The starting design was a 71-residue minibinder, modelled against the core-binding domain of the tyrosine recombinase slr0733 from Synechocystis sp.

Target sequence: NNLSGLNQNILEELLRDKRSPNTRRTYAKALKDFFLTMAGEEPSPDVIAWFLSLDHFQAIAMVLRYRAELLAKDLKPATINVRLAAIKSLVNYAR

Starting binder: SWSPKLQELYRQLVEQLSKRFPNVSEKDIKKVARNLIKKSGGDEAIIELYLQLISSGAMSMRFVKKLLAQN

Co-folded model of the target and the binder:
Amino acid sequence: NNLSGLNQNILEELLRDKRSPNTRRTYAKALKDFFLTMAGEEPSPDVIAWFLSLDHFQAIAMVLRYRAELLAKDLKPATINVRLAAIKSLVNYAR
Amino acid sequence: SWSPKLQELYRQLVEQLSKRFPNVSEKDIKKVARNLIKKSGGDEAIIELYLQLISSGAMSMRFVKKLLAQN
């Protein structure tokens, strides 16, 4: 099985599931920033597979650390909430 | 001032990073490990997730270089 290709398809399916082009673009940017911040690279198949292998509690813990990074950058609360919503959508979609 | 659990996690980070990046010096490996602990806020659960990232082979040299660029 091609786990890397399957995990890339999951990200593409999540983004396609969003009805608005603005929402899809916003979610894609948020997911890119998340993986750049927390794993040091854009979302690759291997890094996505790692993140999707986390159980629910582990995924929440990682998202909360990401929130802490965003708060340290003085981003507006609405911006932070949109980014967190995108990552939570990925976690929920892959379940 | 690390707890015994954090000291053990640090040891595991150094071990796994050395295996993953055998051409990186021991000094640099230790710096990456310390910076992963700092990035994790000292949260043991997050450090364990980074151990998984390393052991799975998903951690990139780009991330290592970013961590080495920190003080």

The binder's third helix formed the centre of the interface. Its Ile46, Leu49 and Leu53 covered a largely nonpolar target surface around Trp50 and Met62, while its Tyr50 hydrogen-bonded to the target's backbone. Lys39 on the second helix and Ser60 in a loop supplied further polar contacts, and Phe63 on the fourth helix rested where a target helix gives way to a loop.

Every structure and binding effect described here was computed, and none was measured. Each candidate was made from, and compared with, the best design so far, called the baseline.

The first candidate combined L49V and S60N. Binder Leu49 had touched the target's Leu54, Gln58 and Met62 and made a backbone hydrogen bond to its Trp50, while Ser60 had hydrogen-bonded to target Glu41. The pair was predicted to weaken binding. No reliable bound structure emerged, and this result alone could not apportion the loss.

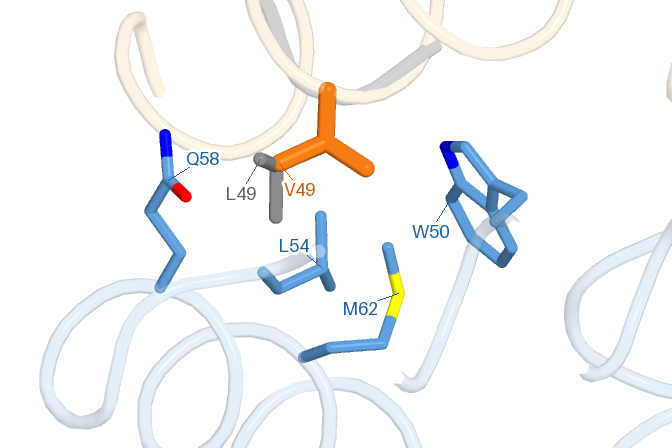
L49V laid onto the baseline's pose, with the old side chain gray, the new one orange and target Trp50, Leu54, Gln58 and Met62 blue. The close-ups each come from a single predicted structure, whose polar contacts are dashed; the description keeps to bonds found in a majority of the models.

L49V was then made alone, shortening the side chain that lay against target Leu54, Gln58 and Met62. It was predicted to be harmless but no improvement, and was not kept. Valine retained those neighbours and touched target Trp50, though without the backbone hydrogen bond. The earlier loss therefore probably involved S60N, alone or in combination.

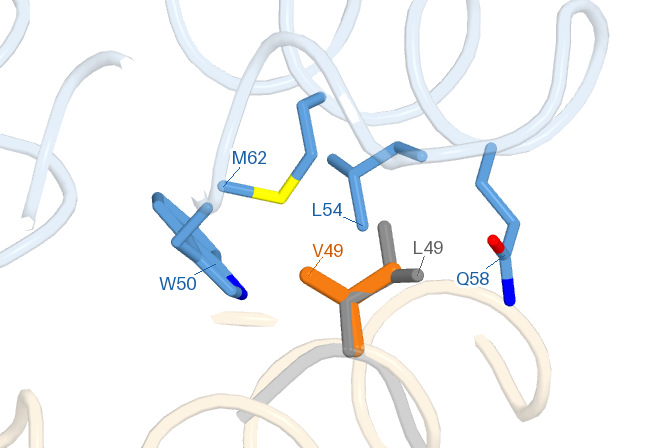
L49V among target Trp50, Leu54, Gln58 and Met62.

S40Y placed an aromatic ring on the second helix, where serine had only grazed target Arg65. The candidate was predicted to bind worse. Its position on the target was uncertain, but the site may lack room for so large a side chain.

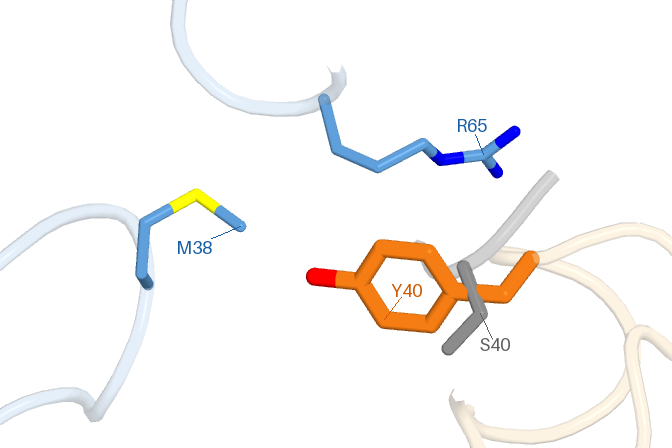
S40Y beside target Met38 and Arg65.

K39F and Y50F came together. Binder Lys39 had hydrogen-bonded to the backbone of target Thr37, formed a salt bridge with Glu69 and used its own backbone to bond with Arg65. Binder Tyr50 had hydrogen-bonded to the backbone of target Met38. The result was a large predicted loss, with no dependable model of the complex. Phenylalanine has neither lysine's amino group nor tyrosine's hydroxyl, so either substitution could have been costly.

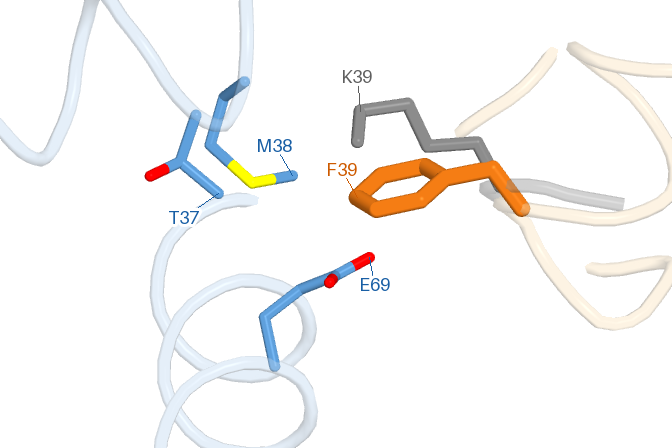
K39F superimposed on the baseline's pose, with target Thr37, Met38 and Glu69.

The next candidate paired A58I with F63S. Ala58, in a binder loop, had touched target Asp46, and Phe63 had covered target Met38, Ala39 and Gly40. Together the substitutions were predicted to be harmful. The new contacts could not be established, leaving both crowding at the loop and loss of the aromatic ring as possible causes.

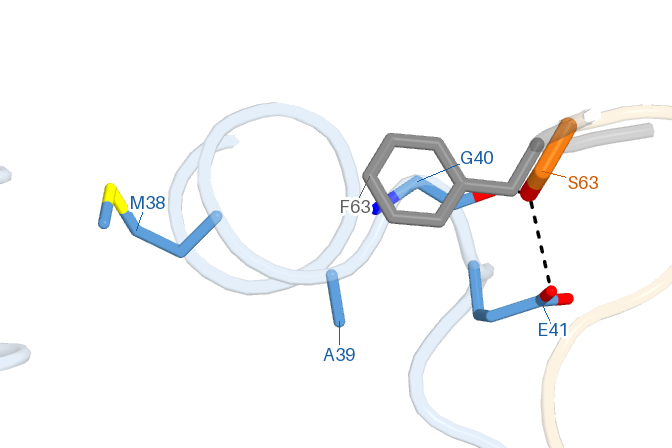
F63S near target Met38, Ala39, Gly40 and Glu41.

Y50W enlarged the third-helix ring that had hydrogen-bonded to the backbone of target Met38. Binding was predicted to weaken, and no clear pose was obtained. Tryptophan can donate a hydrogen bond, but its ring nitrogen sits differently from tyrosine's hydroxyl and may have been unable to reach the same partner.

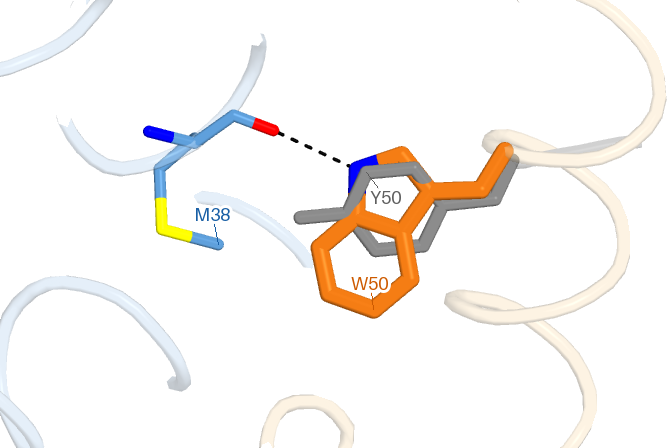
Y50W next to target Met38.

K39R preserved the positive charge of the residue linked to target Thr37, Arg65 and Glu69. This candidate was predicted to bind far worse and could not be placed reliably. Charge alone seemed insufficient, perhaps because arginine's longer side chain and flat guanidinium group cannot reproduce lysine's geometry between Thr37 and Glu69.

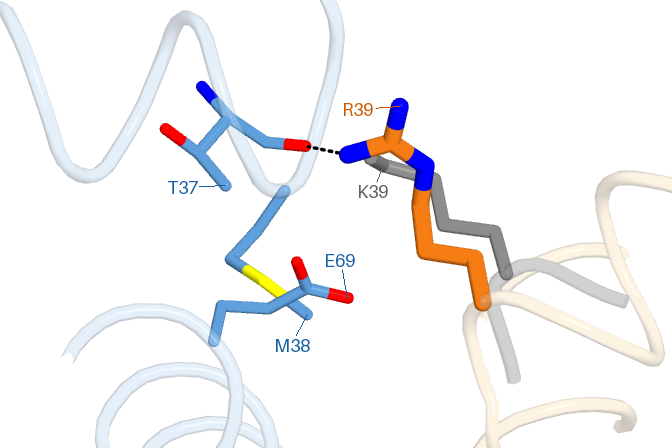
K39R with target Thr37, Met38 and Glu69.

A45L lengthened a third-helix residue that had made no consistent contact with the target. It brought a large predicted gain and became the baseline. Leu45 reached target Gln58 and Ala61, and elsewhere binder Lys66 came against target Gly40. Leucine probably buried surface that alanine was too short to cover, extending the nonpolar patch beside binder Ile46.

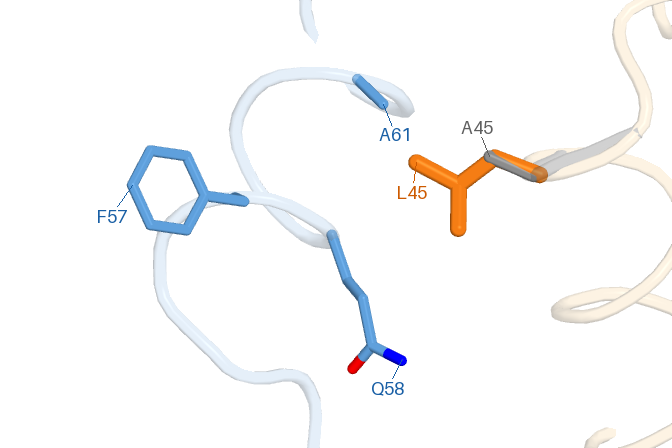
A45L with target Phe57, Gln58 and Ala61.

On this baseline, S40A removed the hydroxyl from the serine that brushed target Arg65. The substitution was predicted to be helpful and was carried forward. Alanine touched Arg65 just as lightly, so the contacts did not explain the gain. It favors helices more than serine does, and may have steadied the second helix without the bulk of tyrosine.

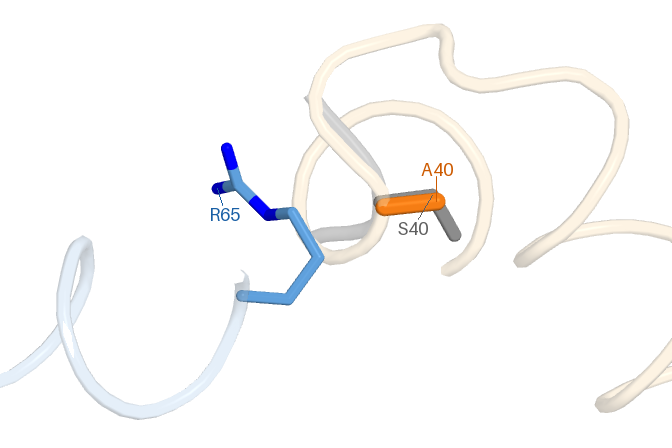
S40A beside target Arg65.

I46V trimmed a third-helix side chain lying against target Ala61, Met62 and Arg65. Predicted binding was essentially unchanged, and isoleucine stayed. Valine kept the same partners, while binder Ala40 gained a backbone hydrogen bond to target Arg65, and binder Leu45 and Tyr50 gained packing against target Ala61 and Met62, respectively. These small adjustments may have offset the missing carbon.

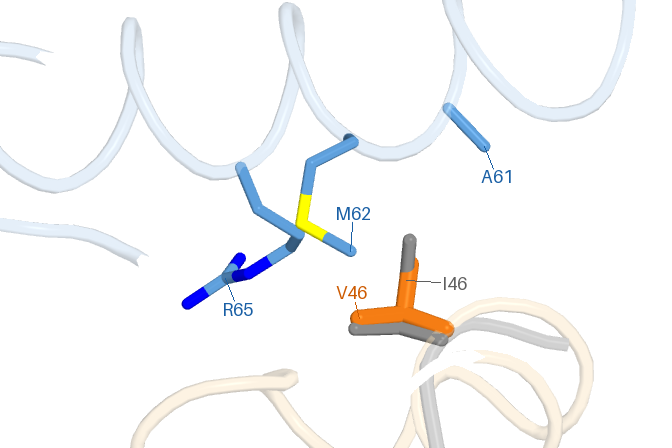
I46V against target Ala61, Met62 and Arg65.

I46V was next combined with S60K, which replaced the loop serine bonded to target Glu41. The pair was predicted to be neutral and was not adopted. Val46 kept its neighbours, and Lys60 lay along target Glu41 and formed a salt bridge with Asp46. Binder Ala40 again bonded to target Arg65, and binder Leu53 gained contact with target Ala39. Lysine suits these acidic surroundings, but its salt bridge may merely have compensated for the lost hydrogen bond.

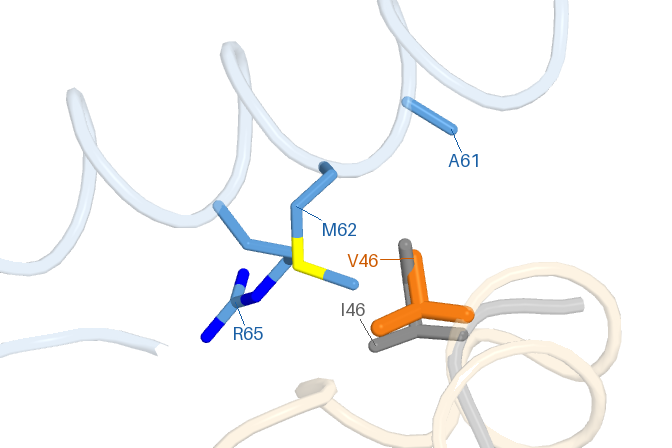
I46V, from the paired candidate, with target Ala61, Met62 and Arg65.

A40P and L49I altered the alanine that skimmed target Arg65 and the leucine that met target Trp50, Leu54, Gln58 and Met62. A large predicted loss followed. Both new residues kept those neighbours, but the backbone bond to Trp50 disappeared, and binder Tyr50 and Phe63 lost their packing on target Met38. Added contacts from binder Leu45 to target Ala61 and binder Gln52 to target Gln58 did not compensate. Proline, which lacks the amide hydrogen used in helical bonding, was the likelier cause, although neither substitution was tested alone.

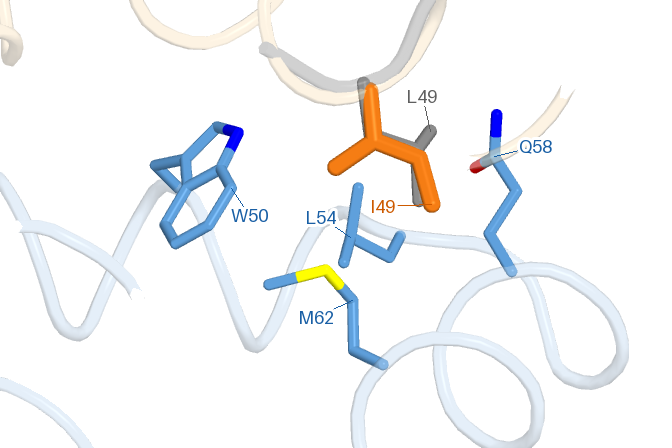
L49I among target Trp50, Leu54, Gln58 and Met62.

A58F put a phenyl ring on the loop residue that touched target Asp46. It was predicted to be very harmful, and no trustworthy pose resulted. Together with the earlier candidate containing A58I, this suggested that bulky nonpolar groups fit poorly beside the target's aspartate.

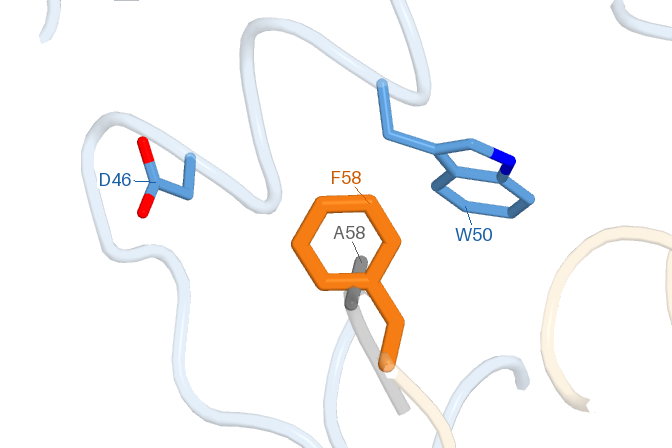
A58F near target Asp46 and Trp50.

K39R returned, now alongside Leu45 and Ala40, again replacing the lysine that engaged target Thr37, Arg65 and Glu69. It was once more predicted to weaken binding greatly, leaving the complex ill defined. The preference for lysine apparently persisted despite improvements elsewhere.

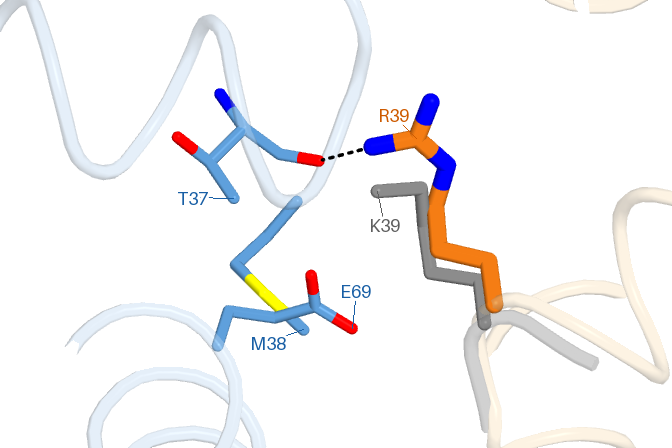
K39R in the updated binder, with target Thr37, Met38 and Glu69.

Another candidate joined L49A to S60K, changing the leucine beside target Trp50, Leu54, Gln58 and Met62 and the serine bonded to target Glu41. It was predicted to bind better and became the baseline. Ala49 kept the backbone bond to Trp50 and the contact with Leu54 but released Gln58 and Met62. Lys60 rested on Glu41 and formed a salt bridge with target Asp46. Binder Gln52 now hydrogen-bonded to target Gln58, and binder Lys39 and Leu45 gained packing on target Met38 and Ala61, respectively, though binder Phe63 lost touch with Met38. Because S60K had been neutral alongside I46V, the small alanine may have helped the helix settle, but neither substitution could be credited separately.

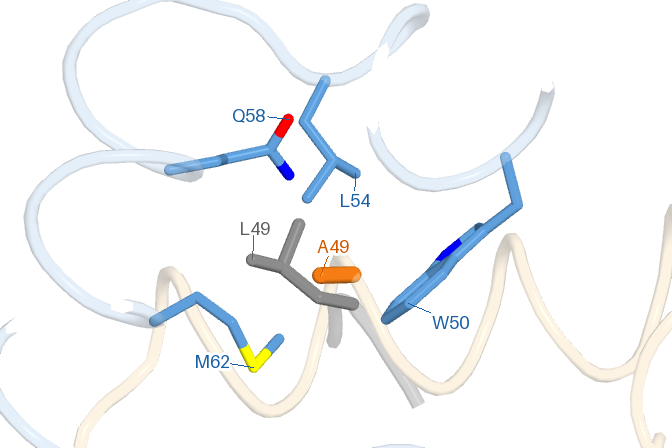
L49A with target Trp50, Leu54, Gln58 and Met62.

S1N and I46V changed the binder's N-terminal residue, which had no lasting target contact, and the isoleucine against target Ala61, Met62 and Arg65. Neither gain nor loss was predicted, so the baseline stood. Asn1 remained unengaged and Val46 kept its partners, while binder Ala40 bonded to Arg65 and binder Tyr50 touched Met62. Position 46 again appeared to accept either branched side chain.

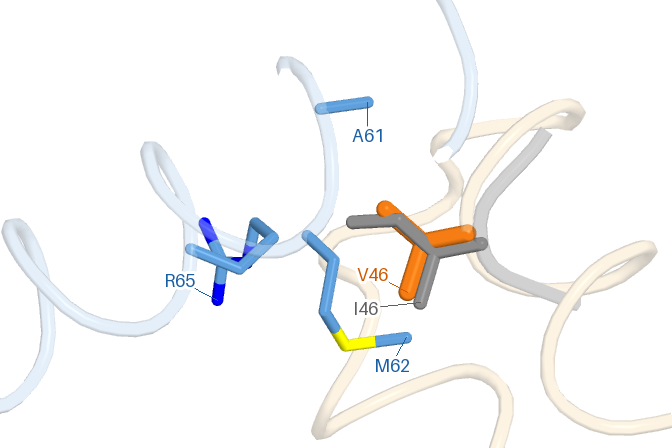
I46V beside target Ala61, Met62 and Arg65.

L53Y and F63L replaced the third-helix leucine touching target Ala39 and Trp50 and the fourth-helix ring touching target Ala39 and Gly40. The pair was predicted to be harmless, with no benefit, and was set aside. Tyr53 kept its neighbours and added a hydrogen bond to the backbone of Ala39, whereas Leu63 reached only Gly40. Binder Tyr50 gained contact with target Met62, but binder Lys39 lost its salt bridge to target Glu69. These changes may have cancelled out.

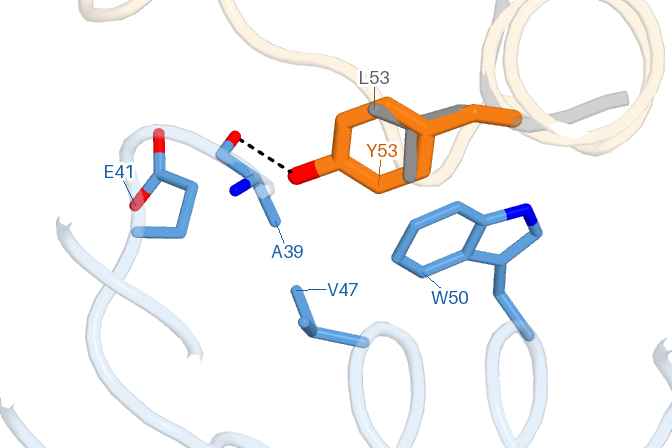
L53Y with target Ala39, Glu41, Val47 and Trp50.

The best design overall carried S40A, A45L, L49A and S60K. Its interface was modelled with confidence, and it was predicted to bind far better than the starting design.

Final binder: SWSPKLQELYRQLVEQLSKRFPNVSEKDIKKVARNLIKKAGGDELIIEAYLQLISSGAMKMRFVKKLLAQN

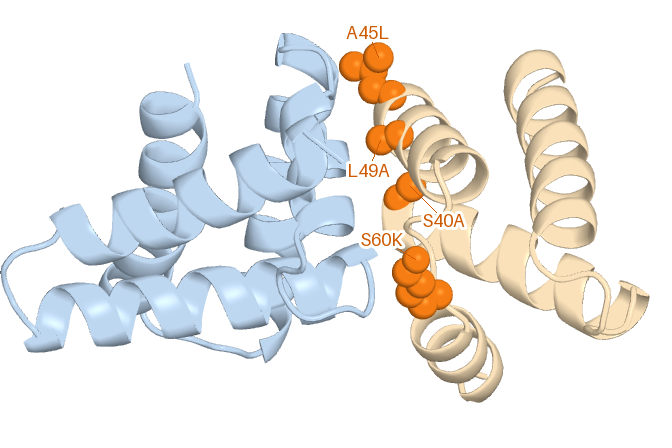
The final complex, with the target pale blue, the binder pale orange and the side chains changed by S40A, A45L, L49A and S60K as orange spheres.

For this target, the predictions favored a largely nonpolar helical face flanked by polar contacts. The clearest gain came from leucine at binder position 45, which in the final model covered target Phe57, Gln58 and Ala61. Position 46 accepted isoleucine or valine, and Leu53 covered target Ala39 and Trp50. Alanine at 49 was favored when paired with lysine at 60, facing the target's acidic Glu41 and Asp46.

Among the polar contacts, the predictions favored lysine at binder position 39, reaching target Thr37 and Glu69, and tyrosine at 50, bonding to the backbone of target Met38. Binder Gln52 and Lys66 added hydrogen bonds to target Gln58 and the backbone of Leu36, respectively. Binder positions 40 and 58 fared best with alanine, and 63 with a nonpolar side chain, either phenylalanine or, alongside Tyr53, leucine.

The predictions argued against arginine at 39, tryptophan at 50 and aromatic bulk at 40 or 58. Proline at 40, asparagine at 60, serine at 63, isoleucine at 58 and phenylalanine at 39 or 50 also looked unfavorable, though each was seen only with another substitution.